The target is an ArsR family transcriptional regulator from Haloplanus litoreus, possibly a single domain of it. The site is made mostly of helices and loops, and the binder is a 116-residue nanobody.

Target sequence: MTRPRRPLGRALDAVGDPLRRRVLLALLEHGPDAASGVDAEAVAPSTADPDQLTTSLVHVHLPKLSDLGYVRWDRETTYVRRGPAFSEVAPLVRLLHDHRTDLPYAWP

Starting nanobody: QVQLVESGGGLVQPRGSLRLSCAASGFTIRIYSMSWYRQAPGKEREMVSTIDGLGDSTNYSDSVKGRFTISRDNAKNTVYLHMNSLKPEDTAVYYCNAVGGKRTPWGQGTQVTVSS

The two are predicted to dock like this:
Amino acid sequence: MTRPRRPLGRALDAVGDPLRRRVLLALLEHGPDAASGVDAEAVAPSTADPDQLTTSLVHVHLPKLSDLGYVRWDRETTYVRRGPAFSEVAPLVRLLHDHRTDLPYAWP
Amino acid sequence: QVQLVESGGGLVQPRGSLRLSCAASGFTIRIYSMSWYRQAPGKEREMVSTIDGLGDSTNYSDSVKGRFTISRDNAKNTVYLHMNSLKPEDTAVYYCNAVGGKRTPWGQGTQVTVSS
Repeated sequence: MTRPRRPLGRALDAVGDPLRRRVLLALLEHGPDAASGVDAEAVAPSTADPDQLTTSLVHVHLPKLSDLGYVRWDRETTYVRRGPAFSEVAPLVRLLHDHRTDLPYAWP
Repeated sequence: QVQLVESGGGLVQPRGSLRLSCAASGFTIRIYSMSWYRQAPGKEREMVSTIDGLGDSTNYSDSVKGRFTISRDNAKNTVYLHMNSLKPEDTAVYYCNAVGGKRTPWGQGTQVTVSS
């Protein structure tokens, strides 16, 4: 059993990984009314190893985002939609994206 | 109807330049990484260059690095491949498509021929 965290702590944890940031940013940019959702593999960096990418998405990142309520995920695919708690993390993703040119690091 | 249309190919002399265009319709390229591929006669289609959808990174195969430049214009829903210092080995049909996941149907491609 994990300890409950404050909403900011949960959101910061979610954006701590590049793949999770890419998934969340893609969902933000795709919009709330998109019927189709987003293929999480399609938003990966161009240098990602396809087999390692699929393994990490399916076994680590998408389950984590789904457990936080940030995404809804069909486990037979890498296809994702905004989850019921997406509004908790969306402002953080938007803030970082809007100020990305101020960051000393690559974004997302 | 989801469609990708490649254009800008042609016959060019060695060390020449071309700019290829890939216009997408029926979906937006905004969030997707997009790649150029090429297929020479009797060979399998190979990746040439990729441009990130969400970040600022580009990637190139070793055979084209330093000579080709990929770019995108999200407002025009179009990806470009600027090809410089062309060699006969670059002769192929060039295609674009989305990277990963489900891909759009392949377009007709655009023929690039570099004379010897």

Every structure and outcome here is a model's prediction, not an experimental finding. Residues are numbered sequentially along each chain, not by an antibody scheme.

At the start, the nanobody's CDR1 loop lies against target A26, E29, V38, A42 and A44, while CDR2 meets target R22, L25 and S46. Each trial makes substitutions in the template, the best nanobody so far.

Q: Is D52→Y/L54→Y/S57→T predicted to make the nanobody less effective at binding?

A: Yes, far less effective. In the template's CDR2, D52 forms a salt bridge with target R22, L54 rests against target R22 and L25, and S57 grazes target S46. The variant cannot be placed reliably. Losing the charge pair while adding two rings may be the cause.

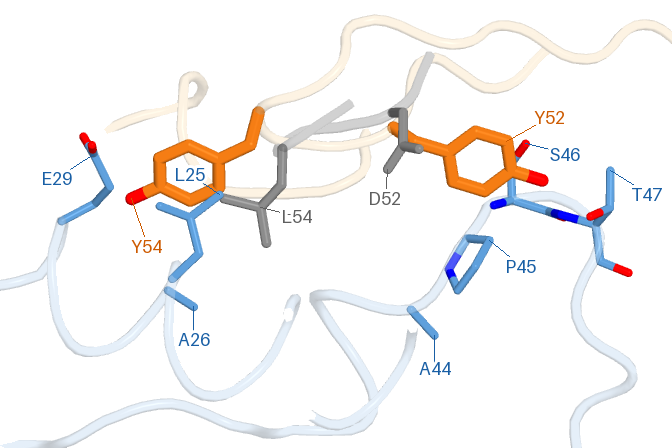
L54→Y/D52→Y laid onto the template's pose near target L25, A26 and S46, with old side chains gray, new ones orange and target residues blue. Only one of the repeated predictions is pictured each time, with dashes for its possible hydrogen bonds; some don't hold up in repeat predictions, and the text doesn't count them.

Q: What is the expected binding outcome of I31→P/S33→Y?

A: Probably much diminished binding. In CDR1, I31 sits against target A26 and V38, and S33 hydrogen-bonds to the backbone of target A44. No dependable pose emerges. Proline may distort the loop, and tyrosine may be too long to replace serine's bond.

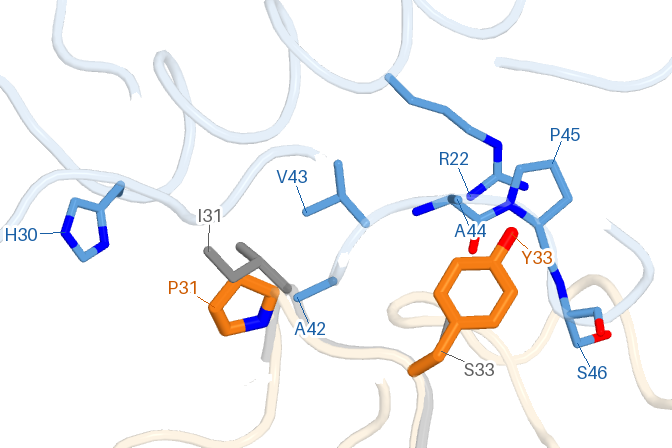
I31→P/S33→Y laid onto the template's pose, near target H30 and A42 to S46.

Q: Where does Y32→F/L54→F stand relative to the template in predicted binding?

A: Far behind. Binder Y32 touches target A42, and binder L54 meets target R22 and L25. The substitutions look mild, removing a hydroxyl and exchanging one hydrophobic group for another, yet the variant's placement is uncertain. The contacts do not explain why.

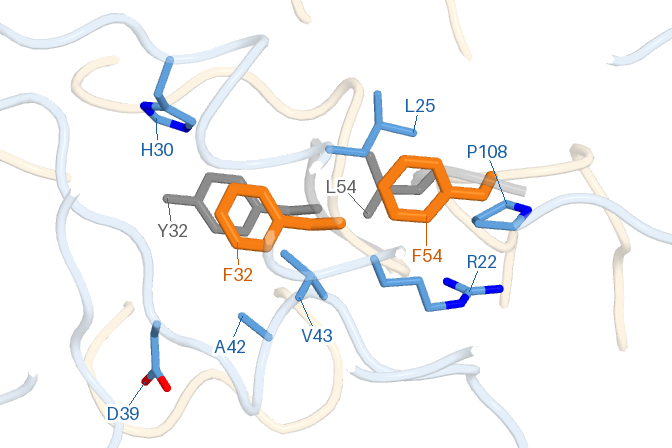
L54→F/Y32→F with target R22, L25, D39 and A42.

Q: How should R30→I/S33→R/V99→K rank against the template in modelled binding?

A: Below it. Binder R30 pairs with target E29, S33 bonds to the target backbone, and V99 in CDR3 brushes target E41 and A42. The new contacts are unclear, but isoleucine cannot keep the salt bridge, and arginine may crowd serine's place.

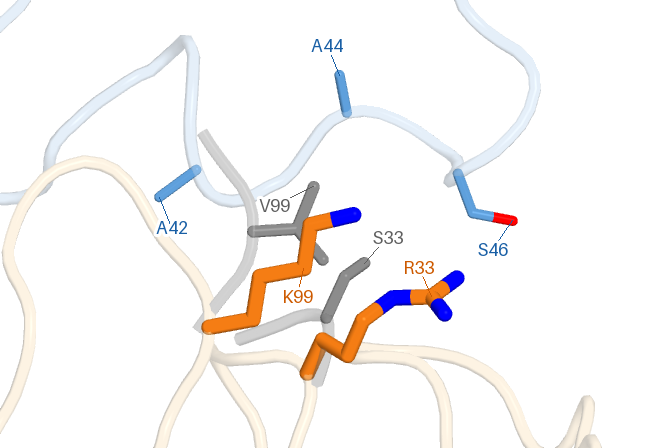
S33→R/V99→K with target A42, A44 and S46.

Q: Does R30→Q/L54→Q weaken predicted binding?

A: Yes, greatly, and no convincing pose remains. Glutamine is polar but neutral, so it plausibly replaces neither the charge that binder R30 offers target E29 nor the hydrophobic surface that binder L54 offers target L25.

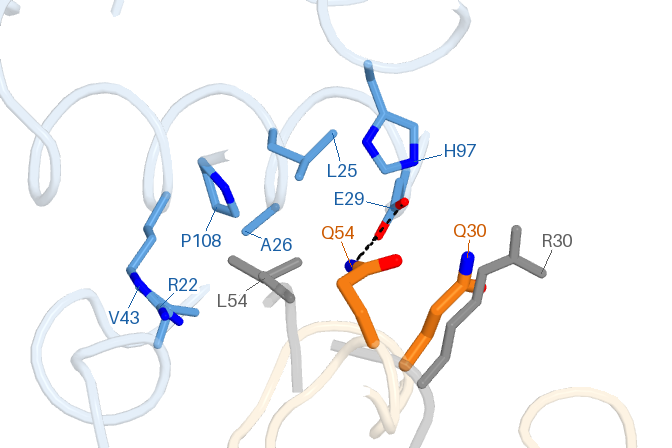
L54→Q/R30→Q with target R22, L25 and E29.

Q: What is L54→W/G55→V expected to do to binding?

A: Probably improve it, and this variant becomes the template. Binder W54 keeps leucine's contacts with target R22 and L25 and also reaches target H97 and P108. Binder V55 skims target R22, as glycine does, and now target W107 too. Elsewhere, binder Y32 gains contact with target D39, and binder S33 and D52 with target S46. The broad indole ring may span a patch that smaller side chains cover less well, though valine's share cannot be separated.

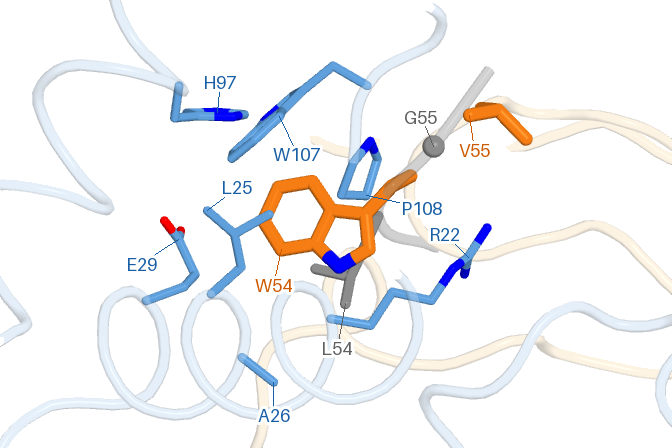
L54→W/G55→V with target R22, L25, H97, W107 and P108.

Q: Where do the predictions place I31→L/R103→Y relative to the template?

A: Far behind. Binder I31 fits against target A26, E29 and V38. In CDR3, R103 makes a salt bridge with target D39 and a hydrogen bond to the backbone of target T77. The variant has no settled position, perhaps because tyrosine lacks the charge or leucine's branching fits poorly.

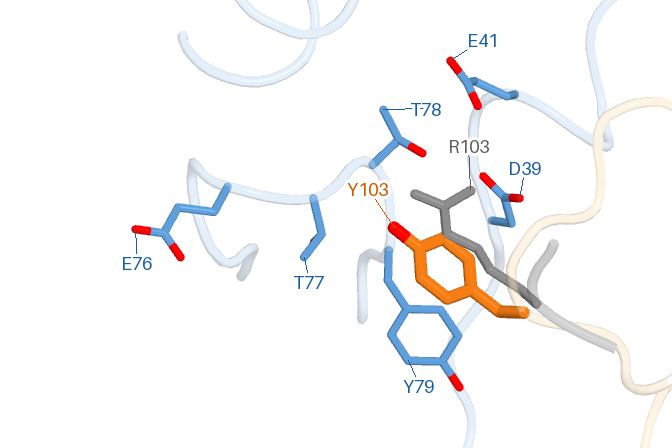
R103→Y with target D39, T77 and Y79.

Q: How does R30→H/Y32→I rank against the template in expected binding?

A: Far below it. Binder R30 now only grazes target E29, whereas binder Y32 lies across target V38, D39, A42 and V43 and bonds to the D39 backbone. With no trustworthy pose to inspect, the lost tyrosine is the likelier cause, since more contacts depend on it.

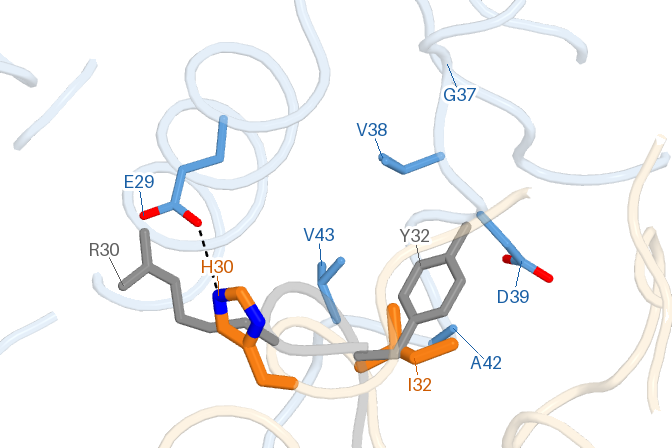
Y32→I/R30→H with target E29, V38, D39 and A42.

Q: Is Y32→R/S33→T expected to leave the nanobody less effective at binding?

A: Yes, by a wide margin, and its placement is unresolved. Binder S33 normally hydrogen-bonds to the backbone of target A42 and A44 and touches target S46. Threonine's extra methyl may crowd this close fit, while flexible, charged arginine may poorly imitate the Y32 ring against the same target loop.

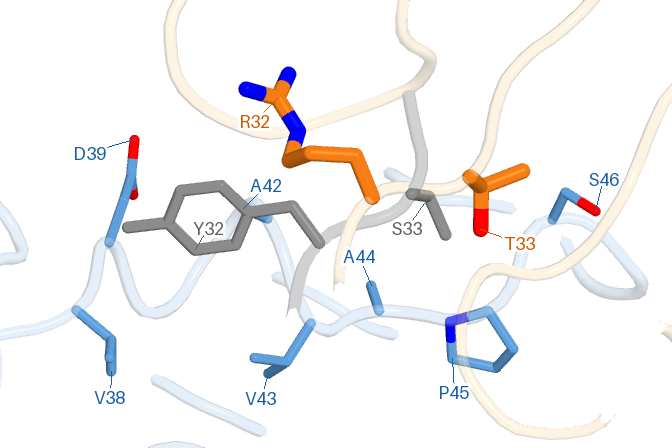
Y32→R/S33→T with target D39, A42, A44 and S46.

Q: What binding outcome is predicted for S33→F/V55→D?

A: Probably a steep loss, with no reliable pose. Phenylalanine removes the hydroxyl of binder S33 and brings bulk near target A44 and S46. Aspartate could in principle pair with target R22, which binder V55 brushes, but any such benefit fails to rescue the variant.

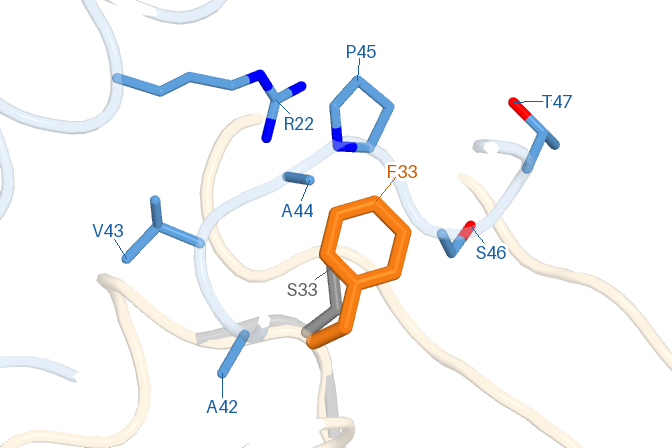
S33→F laid onto the template's pose, near target A42, A44 and S46.

Q: Where does D52→T/R103→I stand against the template in computed binding?

A: Far behind. Binder D52 and R103 form salt bridges with target R22 and D39, and backbone-directed hydrogen bonds to target S46 and T77, respectively. The variant cannot be positioned with confidence, plausibly because both charges go at once.

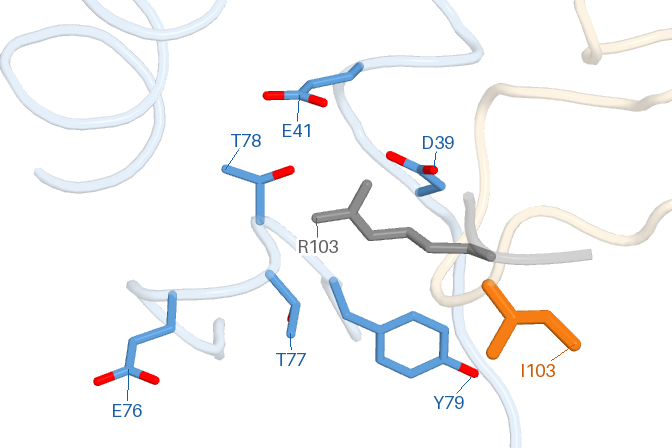
R103→I laid onto the template's pose, near target D39, T77 and Y79.

Q: How should T28→Q/I31→L/S33→G be ranked in predicted binding?

A: Far below the template. In CDR1, T28 skims target E29, I31 meets target A26, E29 and V38, and S33 holds the target loop around A44. The new arrangement is uncertain. Glycine gives up serine's side-chain bond and may loosen CDR1, although leucine or glutamine could also contribute.

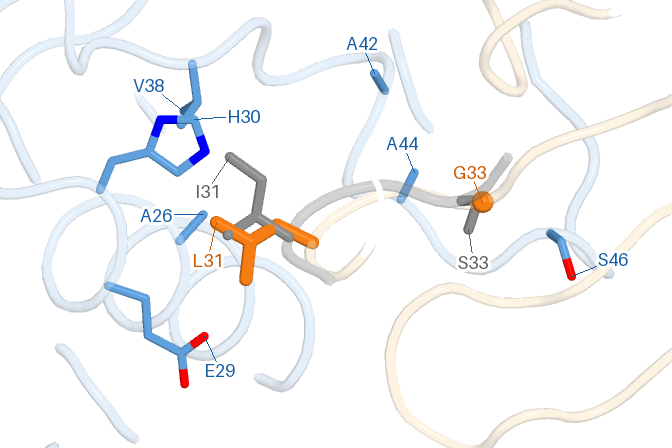
I31→L/S33→G with target A26, E29, V38 and A44.

Q: Does R30→H/T50→S make the nanobody less effective in modelled binding?

A: No, more effective, and both substitutions join the template. Binder H30 rests on target E29 and hydrogen-bonds to it, where arginine makes only glancing contact. In CDR2, S50 turns threonine's simple contact with target S46 into a hydrogen bond, and binder D52 and N59 gain bonds to that same serine. Removing a methyl may let this polar cluster close up. Histidine's success here also points to Y32→I as the problem in its earlier pairing.

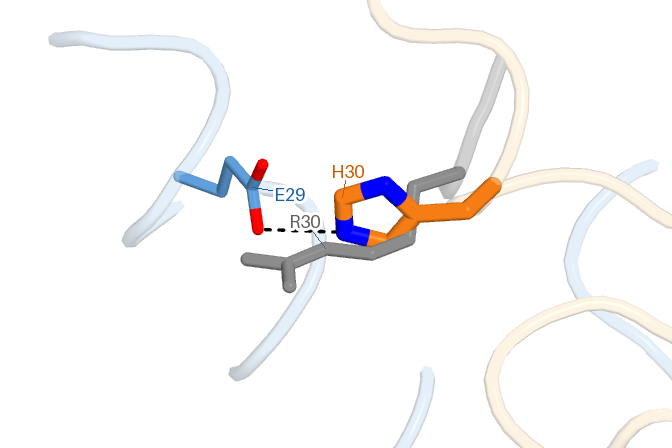
R30→H with target E29.

Q: What is the expected effect of Y32→M/K102→Y on binding?

A: Probably much diminished binding. Binder Y32 covers target D39, A42 and V43 and bonds to the D39 backbone, while K102 in CDR3 forms a salt bridge with target E41. No clear pose results. Methionine lacks the ring and hydroxyl, and tyrosine the charge, so either could loosen the hold on this acidic loop.

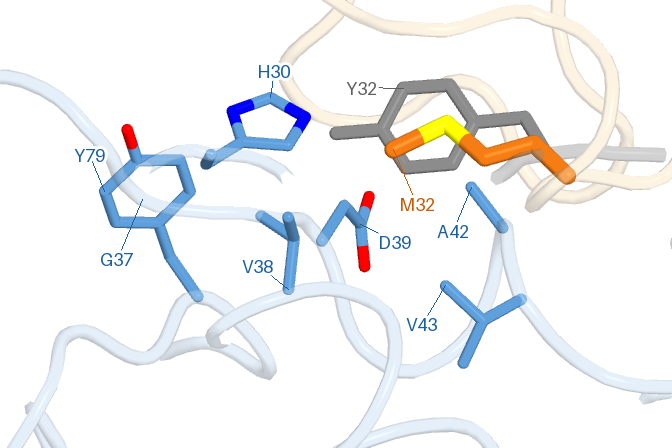
Y32→M with target V38, D39, A42 and V43.

Q: Where does I31→V/V99→P/T104→I stand relative to the template in predicted binding?

A: Far ahead, and it becomes the template. Binder I31 by now rests only on target A26, whereas V31 meets target A26, E29 and H30. In CDR3, P99 trades valine's contact with target S46 for light touches on target E41 and A42, and I104 grazes target D39 where threonine has no steady partner.

New hydrogen bonds involving backbone link binder T28 to target H30, binder K102 to target T77, and binder R103 to target D39. The smaller valine may let CDR1 settle closer, and proline may brace CDR3, but no substitution is tested alone.

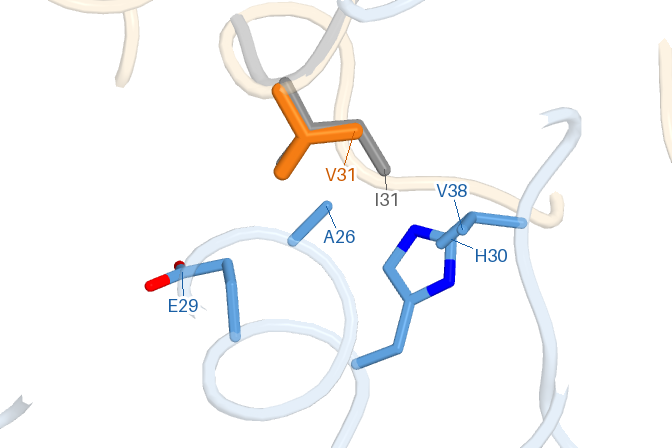
I31→V with target A26, E29, H30 and V38.

Q: How does S50→N/G101→R rank against the template in expected binding?

A: Far below it. Binder N50 still bonds to target S46. Where binder G101 only brushes target D39 and A42, arginine adds a salt bridge with target E41 and a bond to the backbone of target E76. However, binder T28 loses its bond to target H30, and binder S33 and D52 lose packing against target S46 and P45. The larger side chains may shift the interface, costing more than the new contacts repay.

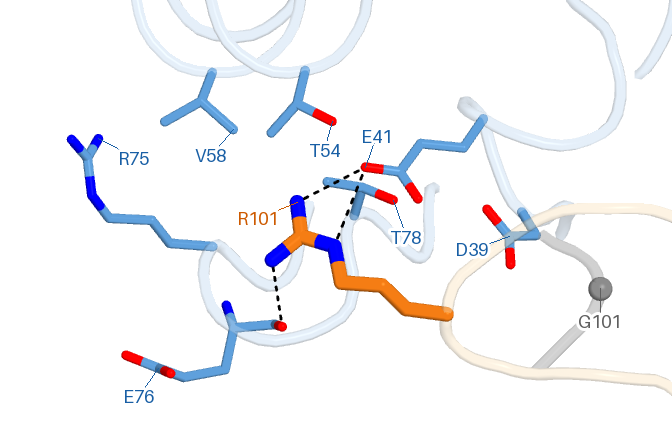
G101→R with the old binder laid onto the new pose, near target D39, E41 and E76.

Q: Is F27→T/T28→Y/S33→Y predicted to weaken binding?

A: Yes, greatly. Binder T27 gains a hydrogen bond to target H30, while binder Y28 lies against target E29 and H30 without the former backbone bond. Binder Y33 touches target P45 and S46 but loses the bond to target A44. Binder S50 and D52 each lose a bond to target S46, suggesting that the ring disturbs this polar cluster.

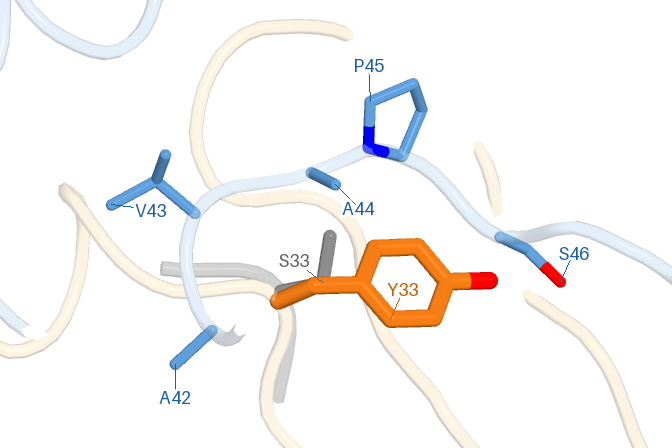
S33→Y with target A42 to S46.

Q: What binding outcome is expected from Y32→L/W54→F/G100→A?

A: Probably a large decline. Binder L32 keeps only target A42 among tyrosine's partners. Binder F54 retains target L25 and P108 but exchanges target E29 and H97 for R22, A26 and V43. Binder A100 presses on target E41, which glycine merely skims, while binder T28 and S50 lose their hydrogen bonds. Shrinking both aromatic side chains may unseat the loops.

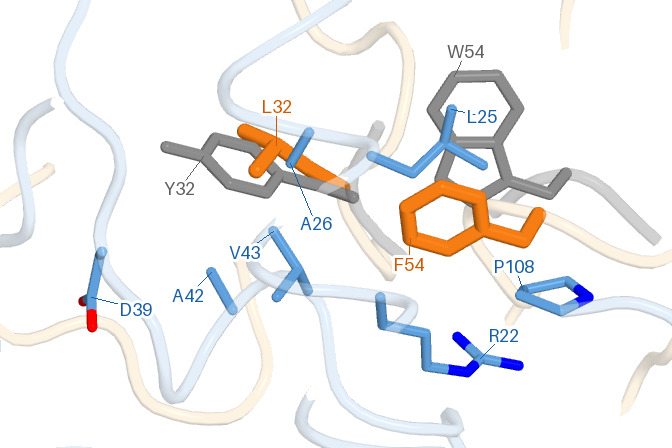
W54→F/Y32→L with target R22, L25, D39, A42 and P108.

Q: Where do the predictions place H30→Y/V31→K relative to the template?

A: Far behind. Binder H30 leans on target E29, and binder V31 nestles among target A26, E29 and H30. Lysine might seem a good partner for the glutamate, but the variant finds no dependable pose. A long, charged side chain may not fit there, and tyrosine adds further bulk.

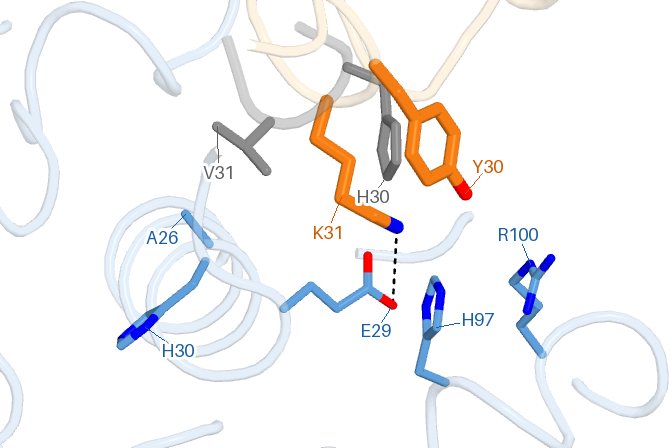
V31→K/H30→Y with target A26, E29 and H30.

The best design carries R30→H/I31→V/T50→S/L54→W/G55→V/V99→P/T104→I. It is predicted to bind far better than the starting nanobody, and its interface is modelled with confidence.

Final nanobody: QVQLVESGGGLVQPRGSLRLSCAASGFTIHVYSMSWYRQAPGKEREMVSSIDGWVDSTNYSDSVKGRFTISRDNAKNTVYLHMNSLKPEDTAVYYCNAPGGKRIPWGQGTQVTVSS

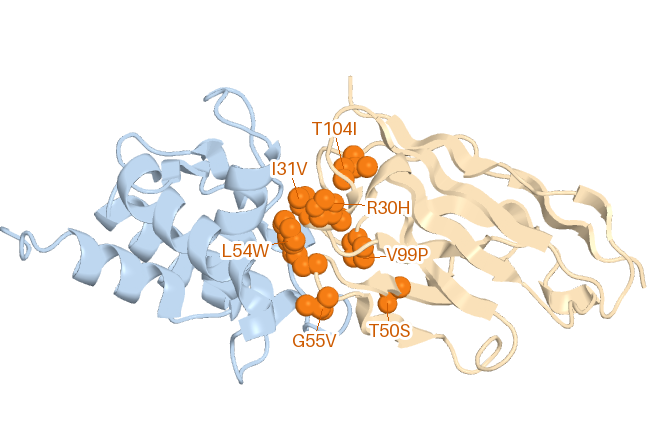
The final complex, with the target pale blue, the binder pale orange and side chains that differ from the start as orange spheres.

The predictions favor a binder that grips the target loop from V38 to S46 with all three CDRs. That means tyrosine at binder position 32 for packing and a bond to the target backbone, serine at 33 for a close approach, and polar S50, D52 and N59 around target S46. Positive K102 and R103 in CDR3 suit the acidic target D39 and E41, with P99 possibly steadying the binder loop. Against the target's helices, the predictions favor histidine at 30, compact valine at 31 and a broad tryptophan at 54, which reaches target L25, E29, H97 and P108.

They disfavor variants that replace binder Y32 or S33, put a smaller ring at 54, or remove the charges at 52, 102 or 103, although every substitution comes in company and each preference is an inference. An added salt bridge does not by itself improve predicted binding, so avoid bulk that gains one at the expense of the existing hydrogen bonds and close packing.